Side-chain requirements of an antibody Fv directed at a bacterial cupin domain

A lysine on a loop of the target, a bacterial ChrR-like cupin domain-containing protein, was the most distinctive residue of the site, for both chains of the starting antibody Fv converged on it. All structures and binding outcomes described here were predicted by computation, and none came from an assay.

Target sequence: MKEGWFVGDFEPTAYRTPAAEVCFKHHAKGEAWATHYHAMATEINLVVRGTMRANGQEFREGDIFVVDPGEVIAPEFLSDCELVVVKVPSLPGDKYPA

Starting design: VH: QVQLQESGAEVMKPGASVKISCKATGYTFTSFLIEWMKQRPGGGLEYIGEIFPNDGTTYYNEKFKGKATFTADTSSNTAYMQLSSLTSEDSAVYYCARLGKGHHYWGQGTTLTVSS VL: DIELTQSPATLSVTPGDSVSLSCRASQSIYRSLHWYQQKSHEPPRLLIKYVSQSLSGIPSRFSGSGSGTDFTLSINSVETEDFGMYFCGQGYDVETTFGGGTKLEIK

Predicted starting complex, target first:
């Protein structure tokens, strides 16, 4: 699986579809990611484990948050985190610095 | 190569304030938080708190609220900890560490001695 | 707050002995447990991250195991350079905590 992505319009994949991308990601406590946005895709994040912060709000185990197309986000990981990320639709490369 | 360089040892009088610096090199400063720890002679490591340099967000151990204040200067890639109203209980070695995949990178430590 | 309890407080051994150091968490921290070595007058050094992942340059005689609440650092055939303090630390919670340490000393 490519960088934790296991569903989407790419290879290798567990299930190929242009409708969505799904990945499982691990982020170490203390990581802070650069500001970015998606032009076309809606990003849906499930926090499987840990606590993170984005856009002034904290999210913890079981929380779901949505990043709309064009919405700028810069996540910070307050603990070791595991996330399931869903993007609708599957548009590899739809991630831009802001 | 990643390196954290702390400011030199300090000898201070009770009631004073001190500012300890931690200059980071070898990585993108805004991509990882900096934690501060206290270690008294023969003692274990005590978490003081942390700062995310990218936006200045801080978290403090309740024990150190009002005692410690963190700042970060992204133009010089330097984190700072100020300790106020010093007492002999503040005499210790203070470490900064870059967090991210554990505390892989530590400063060399700053020895603070508070005496009359 | 997540408490980490290390045992024993001190291990007195002869070079060549094999030892195990224990770290117990007050609640599950999954695999968010790291091991550090500290020699006199030096900052701590990360040995093993995420229970069992050795850092580059760490001798193979160091290994880690466990999950959840019970964790072990093993040192096979202790060498004279291994004497010092060993700490566990957790990255599961927002507030980082460390164990009280195990001193490994020459018998």
């Amino acid at each position: 699986m490519k960088e934790g992505w296991f569903v989407g319009d790419f290879e290798p994949t567990a299930y190929r579809t242009p409708a969505a991308e799904v990945c499982f990601k691990h982020h170490a406590k203390g990581e802070a990611w650069a500001t970015h946005y998606h032009a076309m895709a809606t990003e849906i994040n499930l926090v499987v484990r840990g606590t993170m912060r984005a856009n002034g709000q904290e999210f913890r185990e079981g929380d779901i948050f949505v990043v709309d197309p064009g919405e700028v986000i810069a996540p910070e990981f307050l603990s070791d985190c595991e996330l399931v990320v869903v993007k609708v639709p599957s548009l590899p490369g739809d991630k831009y610095p802001a | 190569q990643v390196q954290l360089q702390e400011s030199g040892a300090e000898v201070m009088k009770p009631g004073a304030s001190v500012k300890i610096s931690c200059k980071a090199t070898g990585y993108t400063f805004t991509s990882f938080l900096i934690e501060w720890m206290k270690q008294r002679p023969g003692g274990g490591l005590e978490y003081i708190g942390e700062i995310f340099p990218n936006d200045g967000t801080t978290y403090y151990n309740e024990k150190f609220k009002g005692k410690a204040t963190f700042t970060a200067d992204t133009s010089s890639n330097t984190a700072y900890m100020q300790l106020s109203s010093l007492t002999s209980e503040d005499s210790a070695v203070y470490y900064c560490a870059r967090l991210g995949k554990g505390h892989h990178y530590w400063g060399q430590g700053t020895t603070l001695t508070v005496s009359s | 707050d997540i408490e980490l309890t290390q045992s024993p407080a001190t291990l007195s051994v002869t070079p060549g002995d094999s030892v195990s150091l224990s770290c117990r968490a007050s609640q599950s921290i999954y695999r968010s447990l790291h091991w550090y070595q500290q020699k006199s007058h030096e900052p701590p050094r990360l040995l093993i991250k995420y229970v069992s992942q050795s850092l580059s340059g760490i001798p193979s005689r160091f290994s880690g195991s466990g999950s959840g609440t019970d964790f072990t650092l093993s040192i096979n055939s202790v060498e004279t350079e291994d004497f010092g303090m060993y700490f566990c630390g957790q990255g599961y919670d927002v507030e980082t905590t460390f164990g009280g340490g195990t001193k490994l000393e020459i018998k």

Numbering is sequential along each chain and follows no antibody scheme. The lysine, target Lys29, formed a salt bridge with heavy-chain Glu35, lay against heavy-chain Leu99 and made hydrogen bonds with CDR-H3 and CDR-L3. CDR-H1 followed the target backbone from Gly30 to Ala32, CDR-H2 covered target Arg53, Glu58, Glu76 and Leu78, and the light chain reached target His26, Arg49 and Asp80. Each step edited the best design so far, termed the reference, and was compared with it.

1. Heavy-chain L33F + light-chain G91K, in CDR-H1 and CDR-L3, was predicted to disfavor binding strongly. In the reference, these positions made backbone hydrogen bonds with target Gly30 and Asp80, respectively, but the variant could not be placed reliably. Crowding by phenylalanine or a new positive charge near target Lys29 may have been responsible, although neither edit was tested alone. Both were discarded.

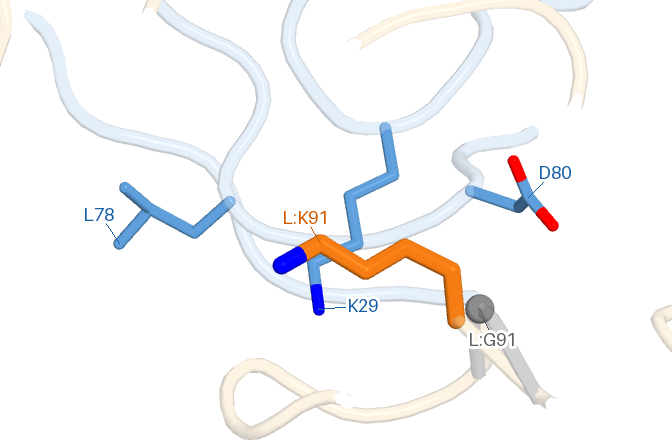
Light-chain G91K laid onto the earlier design's pose near target Lys29, Leu78 and Asp80, with the old side chain gray, the new one orange and target residues blue. Only one of the repeated predictions is pictured each time, with dashes for its possible hydrogen bonds; the discussion ignores those that don't recur across predictions.

2. The light-chain Y50R + T96D variant was compared with the reference, and its predicted binding was judged far worse. Tyr50 of CDR-L2 had rested against target His26 and Asp80, hydrogen bonding to the latter, while Thr96 of CDR-L3 had hydrogen bonded to target Lys29. Although the new charges looked complementary to the target, no dependable arrangement of the complex emerged, and the reference stood.

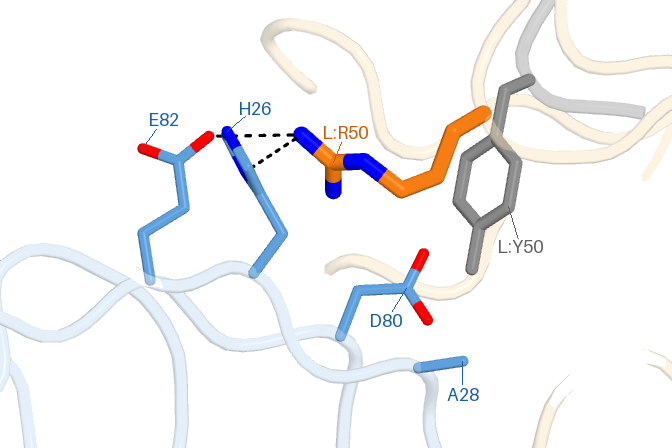
Light-chain Y50R with target His26, Ala28, Asp80 and Glu82.

3. With heavy-chain T30W + light-chain Y50R, the Fv was expected to bind far less strongly than the reference. Thr30 of CDR-H1 had only grazed target Ala32, and the variant's placement was again uncertain. The recurrence of Y50R in rejected variants suggested that a flexible arginine could not replace the flat ring against target His26, though the accompanying edits may have contributed.

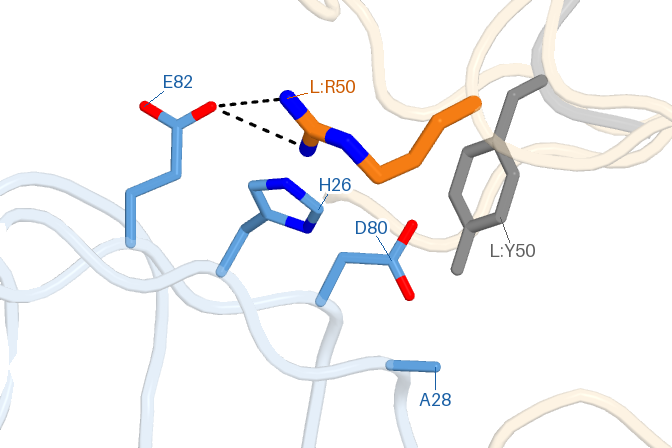
Light-chain Y50R shown beside target His26, Ala28, Asp80 and Glu82.

4. Heavy-chain L33A, within CDR-H1, was predicted to favor binding. Alanine kept both the backbone hydrogen bond and the packing that leucine had made with target Gly30. Elsewhere, heavy-chain Glu35 lost its salt bridge to target Lys29, and heavy-chain Phe52 its packing against target Ala32. The contacts therefore did not explain the gain, though a methyl group may fit more easily against this loop. The variant became the reference.

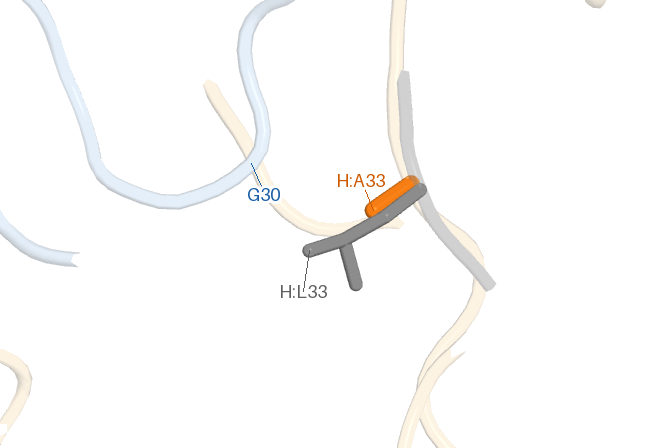
Heavy-chain L33A with target Gly30.

5. Set against the new reference, heavy-chain T30P + light-chain Y92L was judged about equivalent in computed binding. Proline, like threonine, scarcely met target Ala32. In CDR-L3, leucine gave up the tyrosine's packing against target Arg49 but retained the backbone hydrogen bond to target Ser79, implying that the ring was dispensable. Neither edit was kept.

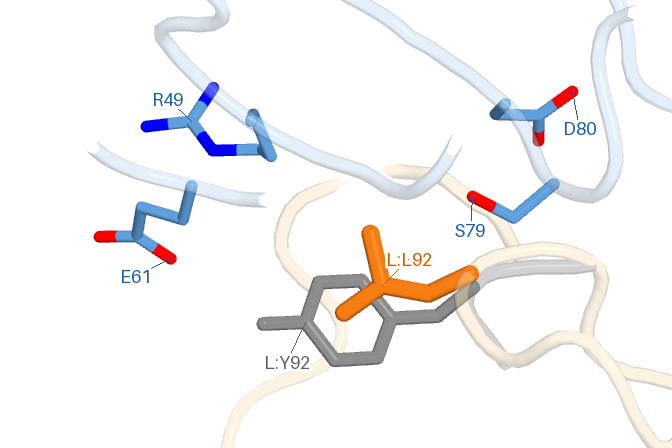
Light-chain Y92L with target Arg49, Glu61, Ser79 and Asp80.

6. The light-chain Y30R variant was predicted to bind about as strongly as the reference. This CDR-L1 position still lay against target Arg49, now bringing like charges together, and light-chain Tyr92 lost its backbone hydrogen bond to target Ser79. Arginines can stack despite their charge, which may explain the tolerance. Tyrosine was retained.

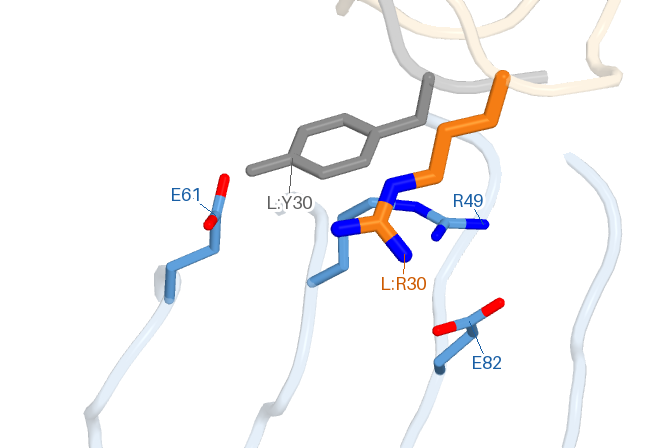
Light-chain Y30R with target Arg49, Glu61 and Glu82.

7. Heavy-chain S31E + light-chain G91H favored binding in the predictions. Both positions kept their backbone hydrogen bonds, to target Ala32 and Asp80 respectively, and the histidine added packing against target Lys29, which also gained a salt bridge with heavy-chain Glu50. Light-chain Tyr50 lost its contacts with target Asp80, and light-chain Asp93 its backbone hydrogen bond to the lysine. Closer enclosure of the lysine plausibly outweighed these losses, although the edits were not separated. Both were carried forward.

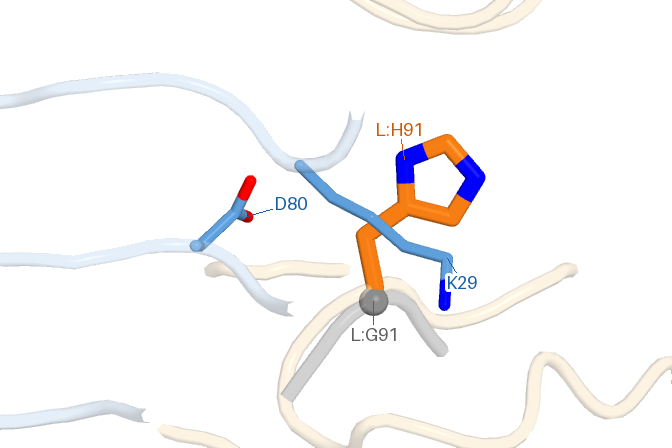
Light-chain G91H with target Lys29 and Asp80.

8. The heavy-chain D55K + Y59N variant was judged roughly equal to the reference in predicted binding. In CDR-H2, Asp55 had formed a salt bridge with target Arg53 while lying near the like-charged target Glu76, and Tyr59 had hydrogen bonded to target Glu58 and covered Leu78. Their replacements made only glancing contact. Heavy-chain Thr57 moved its hydrogen bond from target Arg53 to Glu76, replacing that of heavy-chain Asn54, and heavy-chain Phe52 gained packing against target Phe77. These exchanges apparently balanced, and the reference was unchanged.

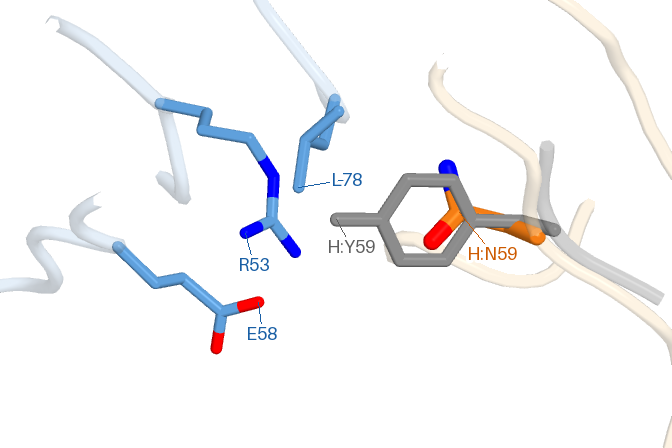
Heavy-chain Y59N with target Arg53, Glu58 and Leu78.

9. With heavy-chain K101E + light-chain Y92N, the Fv was expected to bind more strongly than the reference. Asparagine exchanged the tyrosine's packing against target Arg49 and backbone bond to target Ser79 for a hydrogen bond to Arg49, and light-chain Ser32 regained its own bond to that arginine. Small polar groups may suit a guanidinium group, which is rich in donors. Position 101 of CDR-H3 only brushed target Ala28 before and after, but its charge reversal could have acted at a distance. The pair entered the reference together.

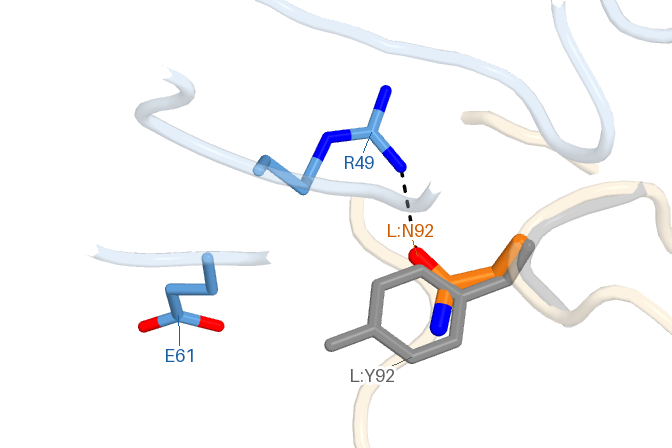
Light-chain Y92N with target Arg49 and Glu61.

10. Heavy-chain D55P + T57N, within CDR-H2, had an essentially neutral influence on predicted binding. Proline removed both the attraction to target Arg53 and the repulsion from target Glu76, changes that may have cancelled. Position 57 left Arg53 to pack against and hydrogen bond with Glu76, which lost its bond to heavy-chain Asn54, while heavy-chain Phe52 recovered contact with target Ala32. The edits were not adopted.

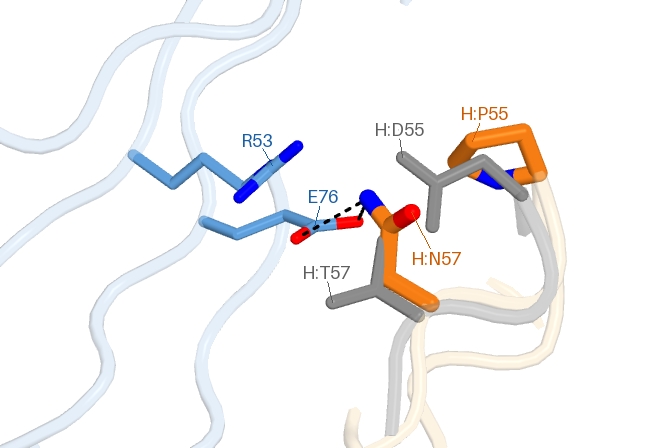
Heavy-chain D55P + T57N with target Arg53 and Glu76.

11. When light-chain E95Q was compared with the reference, its computed binding was judged about equivalent. Glutamate and glutamine alike made only marginal contact with target Lys29, so this CDR-L3 charge seemed to contribute little to holding the lysine. Glutamate remained.

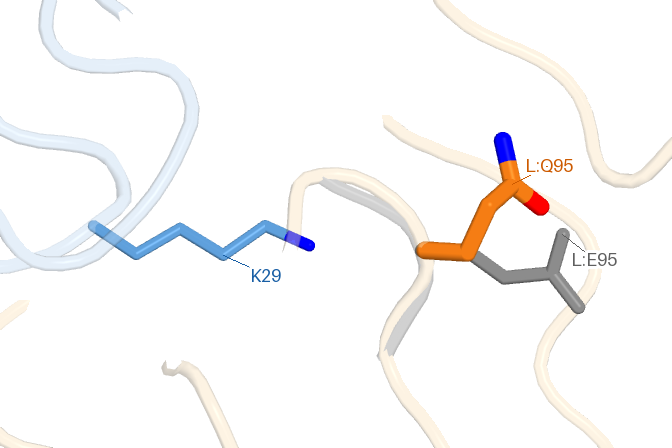
Light-chain E95Q with target Lys29.

12. The heavy-chain T57N variant was modelled as binding about as strongly as the reference. Asparagine still leaned on target Arg53 but hydrogen bonded to target Glu76 instead. An amide can either donate or accept a hydrogen bond, and the change of partner appeared to be an even trade. The reference stood.

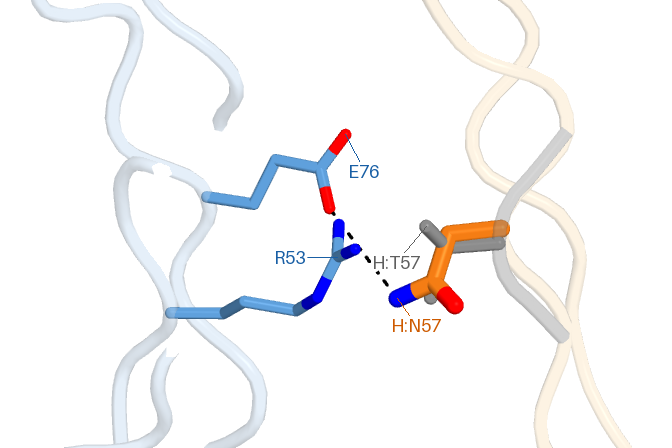
Heavy-chain T57N with target Arg53 and Glu76.

13. Heavy-chain T57N + Y59T was predicted to have little influence on binding. Asn57 again bonded to target Glu76, here at the expense of heavy-chain Asn54, and heavy-chain Phe52 picked up target Ala32. The short Thr59 made no lasting contact where tyrosine had reached target Glu58 and Leu78. As in step 8, the tyrosine's contacts seemed expendable, but the variant was not taken forward.

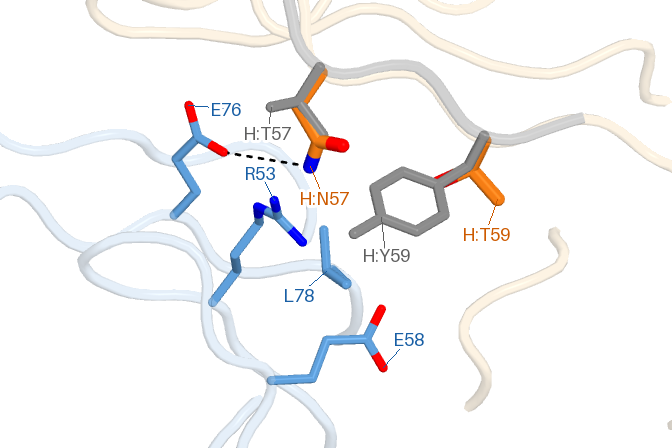
Heavy-chain T57N + Y59T with target Arg53, Glu58, Glu76 and Leu78.

14. The light-chain N92G variant was judged comparable to the reference in predicted binding. Glycine lost the hydrogen bond to target Arg49 and merely skimmed target Ser79. The salt bridge from heavy-chain Glu35 to target Lys29, which had reappeared in the reference, was also lost. This tolerance cautioned against attributing the gain in step 9 to the asparagine's hydrogen bond. Asparagine nevertheless stayed.

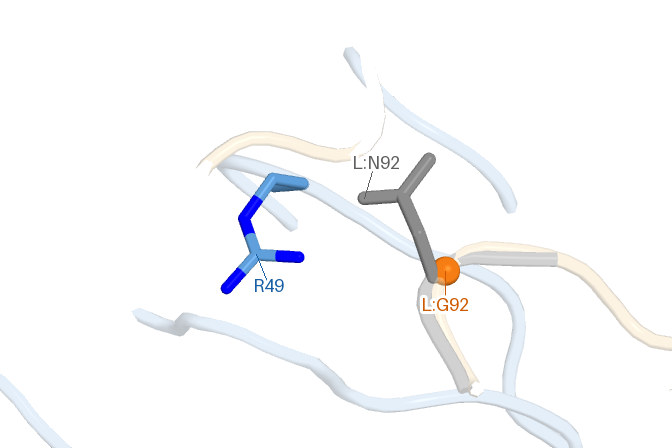
Light-chain N92G with target Arg49.

15. With heavy-chain F52L + Y59W, the Fv was expected to bind less strongly than the reference. Phe52 of CDR-H2 had spanned target Gly30, Glu76 and Leu78, whereas leucine reached only Glu76. Tryptophan made no persistent contact in place of the tyrosine's with target Glu58 and Leu78. Since smaller replacements at position 59 had been tolerated, loss of the phenyl ring was the likelier cause, although the bulk of tryptophan could not be excluded. Both edits were discarded.

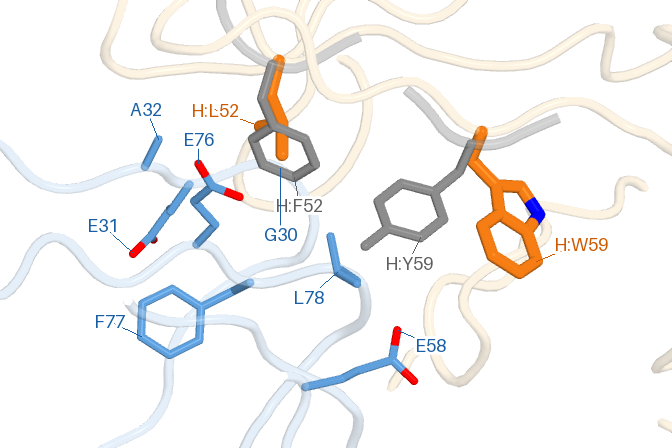
Heavy-chain F52L + Y59W with target residues including Gly30, Glu58, Glu76 and Leu78.

16. Heavy-chain L99V, within CDR-H3, was approximately neutral for predicted binding. Valine lay against target Lys29 and Gly30 just as leucine had, suggesting that a shorter aliphatic side chain sufficed. Leucine was retained.

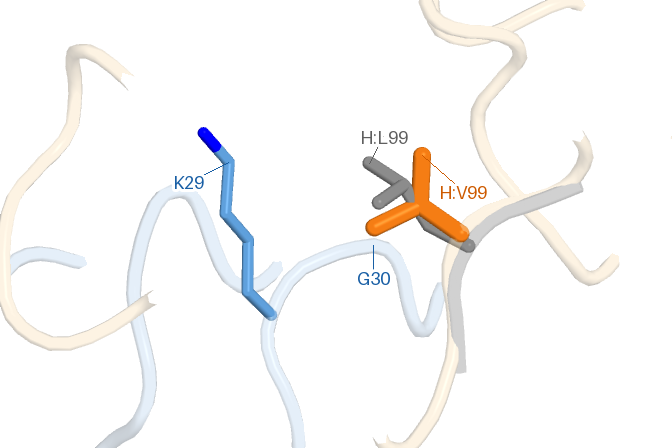
Heavy-chain L99V with target Lys29 and Gly30.

17. Heavy-chain T57N + light-chain E95Q was weighed against the reference, and its computed binding was judged much the same. Asn57 traded the threonine's contacts with target Arg53 for a hydrogen bond to target Glu76, while Gln95 stayed at the fringe of target Lys29. Heavy-chain Asp55 lost its salt bridge to Arg53, and heavy-chain Phe52 gained packing against target Ala32. Edits that were neutral alone were thus neutral together, and neither was kept.

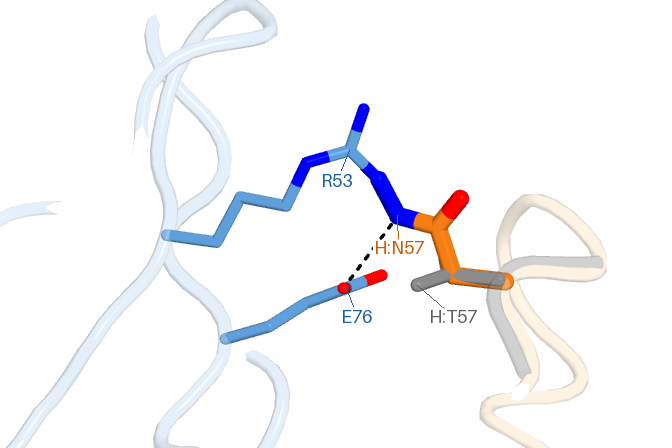
Heavy-chain T57N shown beside target Arg53 and Glu76.

The best design overall arose in step 9 and carried heavy-chain S31E + L33A + K101E with light-chain G91H + Y92N. Its predicted binding was far better than that of the starting design, and its interface was modelled with confidence.

Final design: VH: QVQLQESGAEVMKPGASVKISCKATGYTFTEFAIEWMKQRPGGGLEYIGEIFPNDGTTYYNEKFKGKATFTADTSSNTAYMQLSSLTSEDSAVYYCARLGEGHHYWGQGTTLTVSS VL: DIELTQSPATLSVTPGDSVSLSCRASQSIYRSLHWYQQKSHEPPRLLIKYVSQSLSGIPSRFSGSGSGTDFTLSINSVETEDFGMYFCGQHNDVETTFGGGTKLEIK

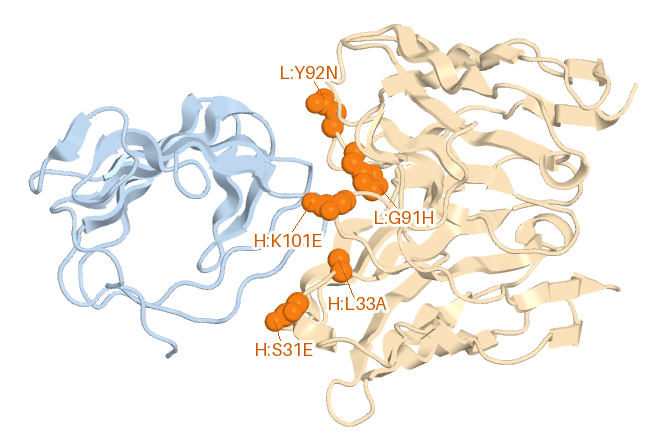
The whole final complex, with the target pale blue, the binder pale orange and side chains that differ from the start as orange spheres.

Taken together, the predictions favored a binder that enclosed target Lys29 and followed the backbone of its loop. Heavy-chain Glu35 and Glu50 supplied countercharge, light-chain Val94 and Thr96 supplied hydrogen bonds, and light-chain His91 and an aliphatic residue at heavy-chain position 99 supplied packing. Heavy-chain positions 31, 33 and 100 held the loop through backbone hydrogen bonds, with alanine preferred to leucine at 33, the only gain traced to a single edit. The glutamates at heavy-chain positions 31 and 101 were favored only as members of pairs.

Around this core, the predictions supported keeping aromatic rings at heavy-chain position 52, across target Gly30, Glu76 and Leu78, and at light-chain position 50, against target His26. Heavy-chain positions 55, 57 and 59, and light-chain positions 30 and 92 beside target Arg49, accepted varied chemistry. The changes to avoid, each inferred from paired edits, were loss of either ring, phenylalanine at heavy-chain position 33, and new charges such as lysine at light-chain position 91 or aspartate at 96, even where a target charge appeared to invite one.